# Sequence changes in a minibinder against Crygm2d3

The target, the γ-crystallin Crygm2d3: MKVTFFEDRNFQGRSYECMGDCGDFSSYMSRCHSCRVDSGCWMMYDQPNYMGSGYFFRRGEYADYMSMFGMNNCIRSCRMIPMYRGSYRMRIYERENFGGQMYEMMDDCDNIMDRYRMSHCQSCHVMDGHWLFYDQPHYRGRMWHFGPGQYRNFSNYGGMRFMSMRRIMDSWY

The starting binder, 73 residues long: DPVIEQLFIDGLKVKIEKDENNDVKVTVKEPGGDNKGLKVKAKIEKKDKEIKVTVKIKFDGKDITYILKLPKN

Computed backbone of the complex, before any changes:
Amino acid sequence: MKVTFFEDRNFQGRSYECMGDCGDFSSYMSRCHSCRVDSGCWMMYDQPNYMGSGYFFRRGEYADYMSMFGMNNCIRSCRMIPMYRGSYRMRIYERENFGGQMYEMMDDCDNIMDRYRMSHCQSCHVMDGHWLFYDQPHYRGRMWHFGPGQYRNFSNYGGMRFMSMRRIMDSWY
Amino acid sequence: DPVIEQLFIDGLKVKIEKDENNDVKVTVKEPGGDNKGLKVKAKIEKKDKEIKVTVKIKFDGKDITYILKLPKN
Repeated sequence: MKVTFFEDRNFQGRSYECMGDCGDFSSYMSRCHSCRVDSGCWMMYDQPNYMGSGYFFRRGEYADYMSMFGMNNCIRSCRMIPMYRGSYRMRIYERENFGGQMYEMMDDCDNIMDRYRMSHCQSCHVMDGHWLFYDQPHYRGRMWHFGPGQYRNFSNYGGMRFMSMRRIMDSWY
Repeated sequence: DPVIEQLFIDGLKVKIEKDENNDVKVTVKEPGGDNKGLKVKAKIEKKDKEIKVTVKIKFDGKDITYILKLPKN
């Protein structure tokens, strides 16, 4: 699993390779405007130590990712999303700590208001697979990665209000 | 074997399909939308060992370039 970051757009300038999670490569590069993802799926962050805004990248080449994602700052850290092949199952909850109305899903949801009459969710339990949550319908806006686990209070994630979510199946080829 | 690559870029669903004859089809859709204002160009370059697919998308005031390299059969 490798990602190569380049100083300038269109894969120009000096490069830096990440063979797995990289917590801070800003000491190696002051500019970072393009990247090549050789395999797998990754969350890229605009601050060191997986902080700030996160952006989902999958296998491919990104000649100008800042324009593509509307970013104001370069990527400064990256984290691998584990490869997964299997079933997908999770539950979303209206309130924190798995409170209120609950809906279980095994497939993508493009609008929780339309599907469930839920204006937002505040907690979730991911039983299977890796998922990408978005703060707008139709898989738009700010995003966050959730793997298997219990997530009791979404206010801890920068106050994001998730409206859509999808399975991360991009590494299936 | 056929190859199907599917991903989302800013809400747009991008599908890249390669058949056993190395012919490539690129589809870009706005889920639940009418694709108004969506402009897509795809360039397919068949090389010796790989197929380079360049997808350029203009949508919602953004210019997006995504490149994928696929193995040849």

Every structure and outcome described here was computed, and none was measured.

The site centred on target residues R58 to Y62. Strand 6 of the binder lay along this stretch, where its I67 made a backbone hydrogen bond with target E61. Binder strand 1 ran past target R58, M68, Y139 and R166, and its E5 formed salt bridges with target R58 and R59. From a loop, binder D60 reached target R140. All changes below were made in the binder, each on the best design so far.

1. Predicted binding, given D10W+D60L, dropped far below that of the start. Loop residue D10 had only grazed target Y139 and R140, while D60 had formed a salt bridge with R140. The variant could not be placed reliably, so there were no new contacts to read. Swapping acids for hydrophobic side chains beside an arginine probably left its charge poorly compensated.

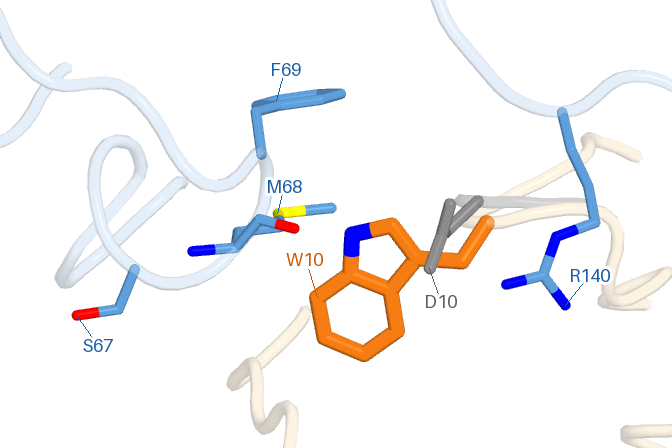
D10W laid onto the earlier design's pose, with the old side chain in gray, the new one in orange and target S67, M68, F69 and R140 in blue. Here and below, any dashes link polar atoms that lie close in one sampled model; the description keeps to bonds found in a majority of the models.

2. L7A+L68D was expected to weaken the complex severely. L7, in strand 1, had rested against target R58, and L68, in strand 6, against target R59. No dependable pose emerged without them. An arginine offers a hydrocarbon stem as well as a charged tip, and the leucines may have covered those stems as neither alanine nor aspartate could.

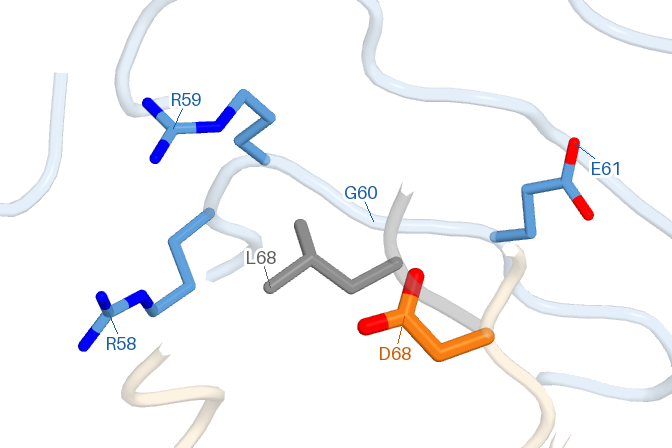
L68D beside target R58, R59, G60 and E61.

3. Upon D10Q+Y66R, the complex was predicted to form far less readily. D10 was peripheral, but Y66, in strand 6, had hydrogen-bonded to target R58 and the R59 backbone while lying against G60 and Y62. The variant's position was uncertain. Losing that ring and bringing a positive charge near the target's arginines seemed the likelier cause, although D10Q could have contributed.

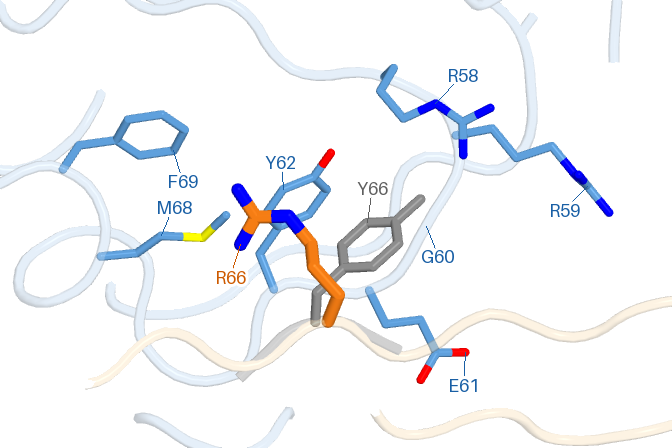
Y66R laid onto the earlier design's pose, among target R58 to Y62, M68 and F69.

4. With I4K+Q6E, predicted binding rose, and this replaced the start as the best design so far. Neither strand 1 position held a steady contact with the target before or after, so the contacts did not explain the gain.

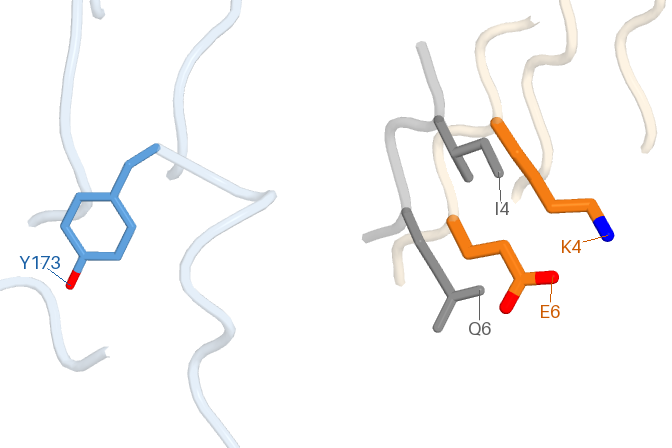
I4K+Q6E, with target Y173.

5. L7V+I67Y was expected to leave the complex much weaker than that of design 4. L7 had leaned on target R58, and I67 had fitted against target F11 and E61 at the backbone pairing. The variant had no trustworthy pose. Valine may have been too short, or tyrosine too bulky, but the effects could not be separated.

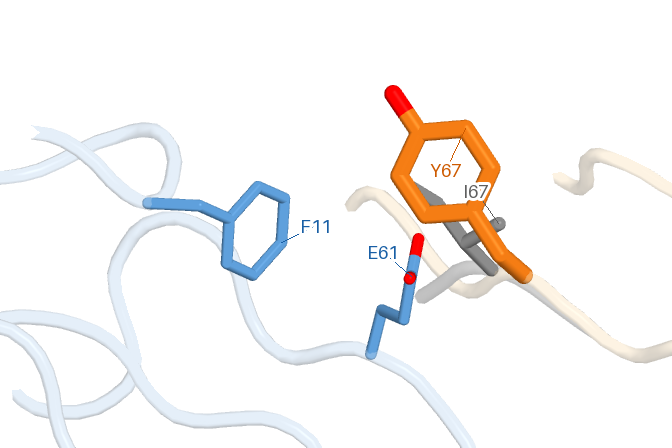
I67Y next to target F11 and E61.

6. After I9F+G61D, the modelled complex formed less readily. Position 9, in strand 1, touched target M68 as either isoleucine or phenylalanine, and loop position 61 had no lasting contact in either form. The ring may have fitted the methionine less well, or the loop may have needed glycine's flexibility.

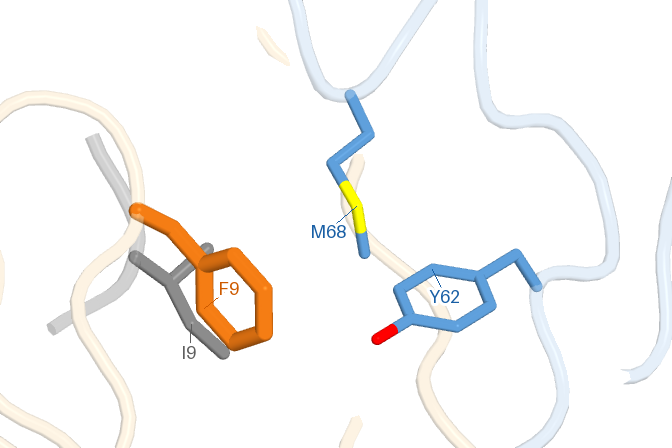
I9F beside target Y62 and M68.

7. Computed binding, given D60E+K69R, rose sharply, and both changes were carried forward. E60 kept the salt bridge with target R140. R69, in strand 6, kept the one with target E61 and showed a backbone hydrogen bond to target R59, as K69 had in the starting design. Both changes preserved charge and added reach, which plausibly let the same pairs meet with better geometry.

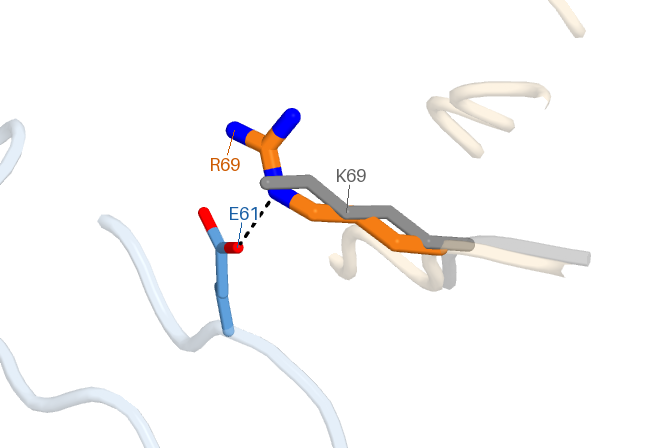
K69R with target E61.

8. L7Q+F8E was predicted to weaken the complex greatly relative to design 7. Q7 left target R58 for F69 and the backbone of F56. In strand 1, F8 had lain against target Y139 and R166, whereas E8 merely brushed target F69, R140 and G141. The binder shifted, finding contacts with target M68 and W172 but losing the salt bridges from its E5 to R59 and from its D10 to R140, the latter present in design 7. The hydrophobic pair had probably helped hold strand 1 in place.

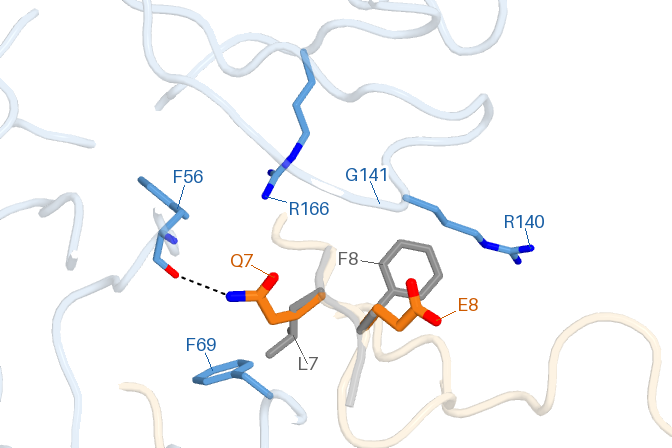
L7Q+F8E, with the old binder laid onto the new pose, near target F56, F69, R140, G141 and R166.

9. Upon D10G+I67R, the complex was computed to form much less readily. R67 kept the backbone pairing and added a salt bridge with target E61, but lost the contact with target F11. G10 only skimmed target M68, and both it and binder E60 lost their hold on target R140, which paired with binder E30 instead. The new salt bridges apparently did not repay those losses.

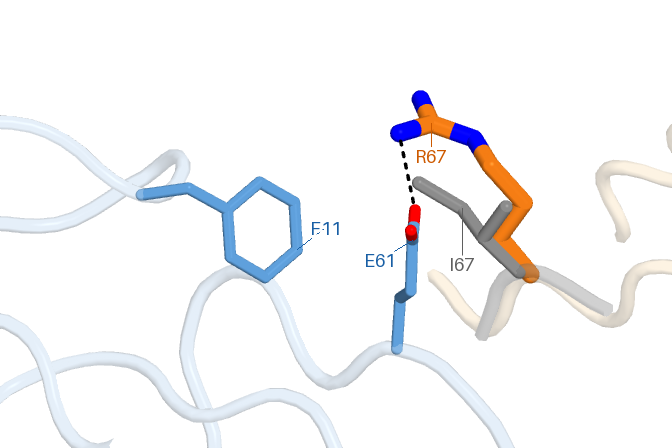
I67R beside target F11 and E61.

10. With F8Y+P31I, predicted binding increased over design 7, giving a new best design so far. Y8 sat against target Y139 and R166 just as phenylalanine had. In a loop, P31 had scarcely reached target H138, whereas I31 settled against both H138 and Y139. That wider nonpolar contact was a plausible source of the gain, though the tyrosine hydroxyl may also have helped.

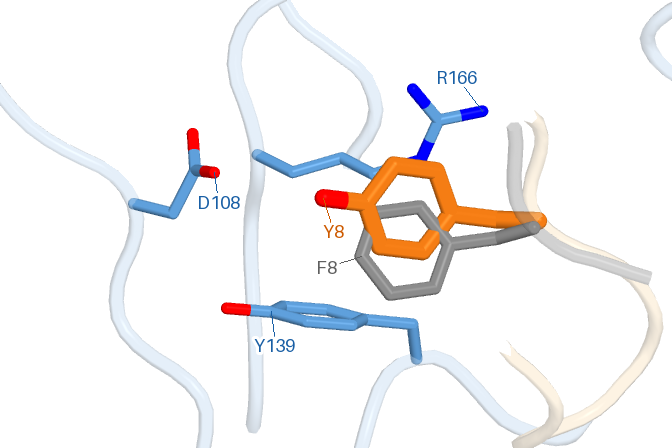
F8Y with target D108, Y139 and R166.

11. I31N+I67Y was expected to weaken the complex greatly against design 10. N31 stayed on target H138 and hydrogen-bonded to its backbone, but let go of Y139. Y67 retained the contacts with target F11 and E61, and the binder picked up others at target R58 and R140. I67Y had also been part of design 5, which cast suspicion on the tyrosine, but lost packing at position 31 was another candidate.

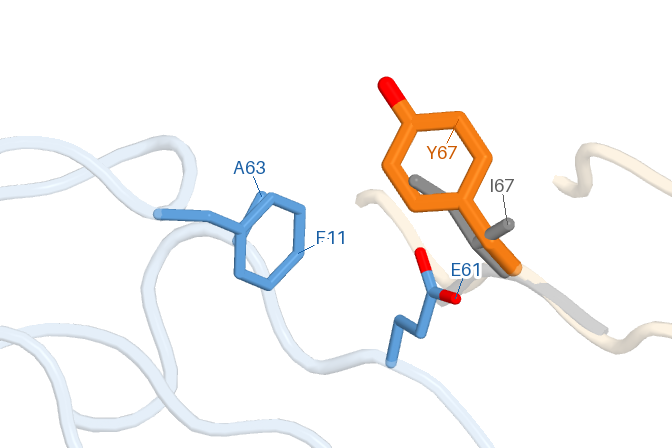
I67Y among target F11, E61 and A63.

12. After Y8F+L68E, the modelled complex formed far less readily. F8 still met target Y139 and R166, while E68 traded leucine's packing against target R59 for salt bridges with R58 and R59. Phenylalanine had served in earlier designs, so L68E was the stronger suspect. As in design 2, an acid seemed a poor substitute for nonpolar cover here, even with complementary charges nearby.

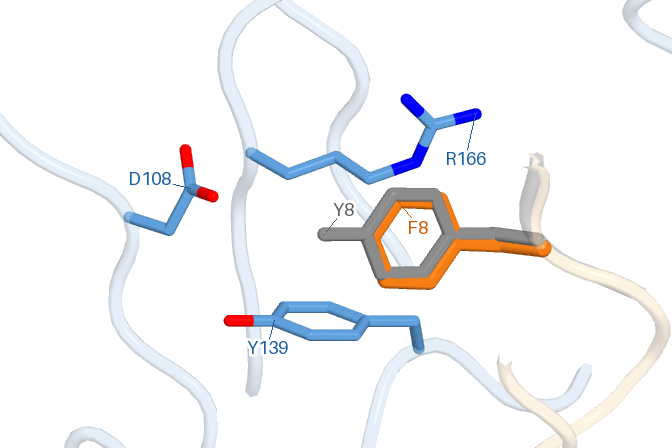
Y8F with target D108, Y139 and R166.

13. Predicted binding, given I31V+D63N, stayed about level, and design 10 was kept. V31 still lay against target H138 and Y139, suggesting that a smaller branched side chain sufficed. In strand 6, D63 had made only glancing contact with target S67 and M68, and N63 did so with S67 alone.

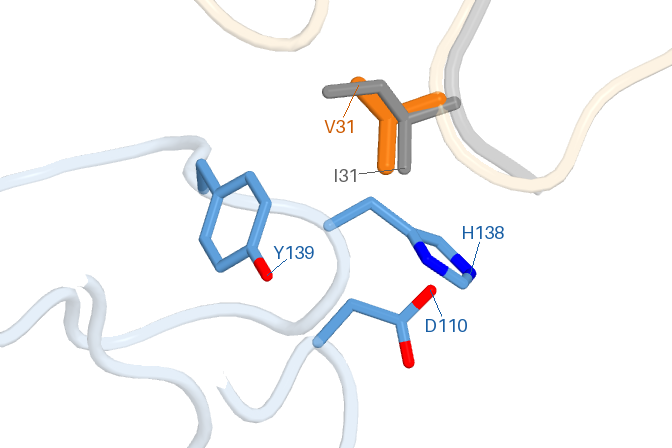
I31V near target D110, H138 and Y139.

14. E6D+G32A was expected to leave the complex essentially unchanged in strength, and was not carried forward. Either acid at position 6 stayed at the fringe of target R58 and D170, while loop residue A32 met target H138 more fully than glycine had. Binder D10 gained a backbone hydrogen bond to target R140 as binder G11 lost its own to target Y139, so the differences may have cancelled.

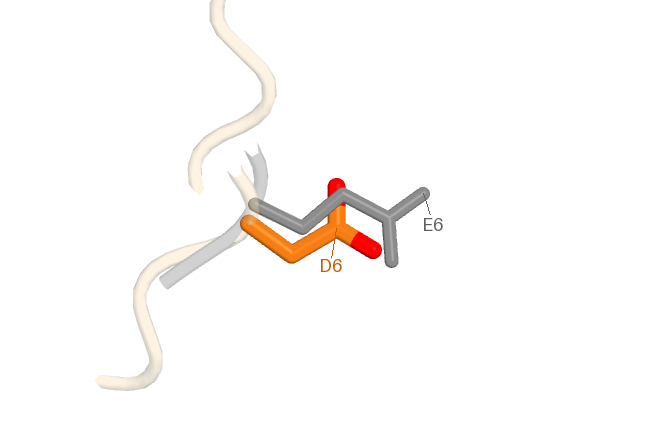
E6D, with no target residue close enough to be drawn.

15. Upon E20D+K36D, the complex was predicted to form about as readily, and neither change was kept. Both loop positions lacked steady target contact before and after, which probably explained why even a charge reversal mattered so little.

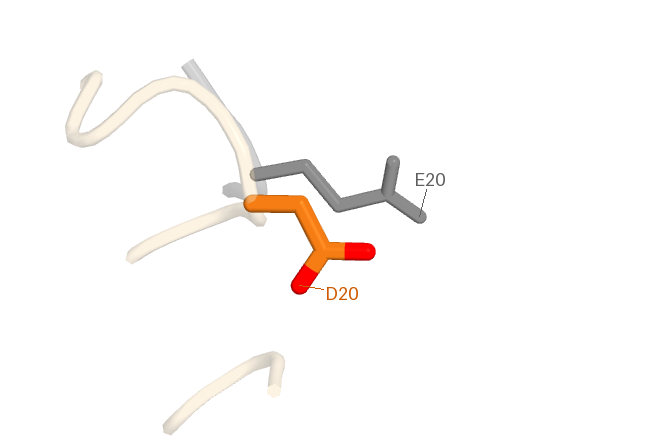
E20D, with no target residue near enough to be shown.

The best design overall was design 10, which carried I4K+Q6E+F8Y+P31I+D60E+K69R and was predicted to bind far better than the start.

Its sequence: DPVKEELYIDGLKVKIEKDENNDVKVTVKEIGGDNKGLKVKAKIEKKDKEIKVTVKIKFEGKDITYILRLPKN

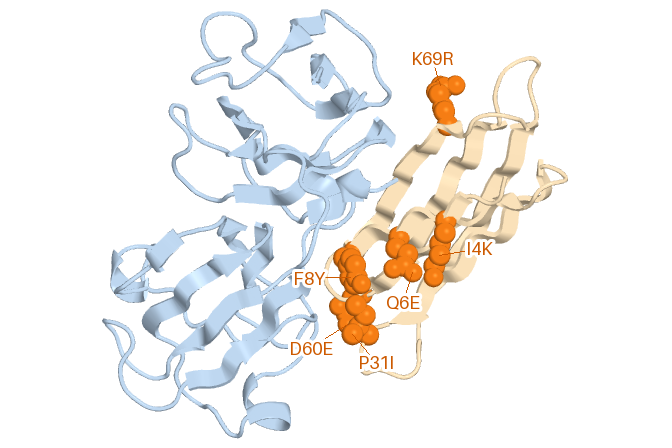
The whole final complex, with the target in pale blue, the binder in pale orange and the side chains that differ from the start as orange spheres.

Because changes came in pairs, the preferences of single positions remained inferences. Along strand 6, the predictions favored tyrosine at 66 for hydrogen bonds and packing within target R58 to Y62, isoleucine at 67 against target F11 and E61, and leucine at 68 against target R59. In strand 1 they favored leucine at 7 on target R58, an aromatic ring at 8 on target Y139 and R166, and isoleucine at 9 on target M68. A branched hydrophobic residue at binder position 31 suited target H138 and Y139.

Around that packing, the predictions favored complementary charges: acids at binder positions 10 and 60 for target R140 and a base at 69 for target E61, with E60 and R69 the preferred pair. Binder E5 also paired with target R58 and R59, but was never varied. The predictions argued against removing the acids near R140, shortening L7, putting tyrosine or arginine at 67, and replacing packed hydrophobic or aromatic residues with charged ones, even where a new salt bridge could form.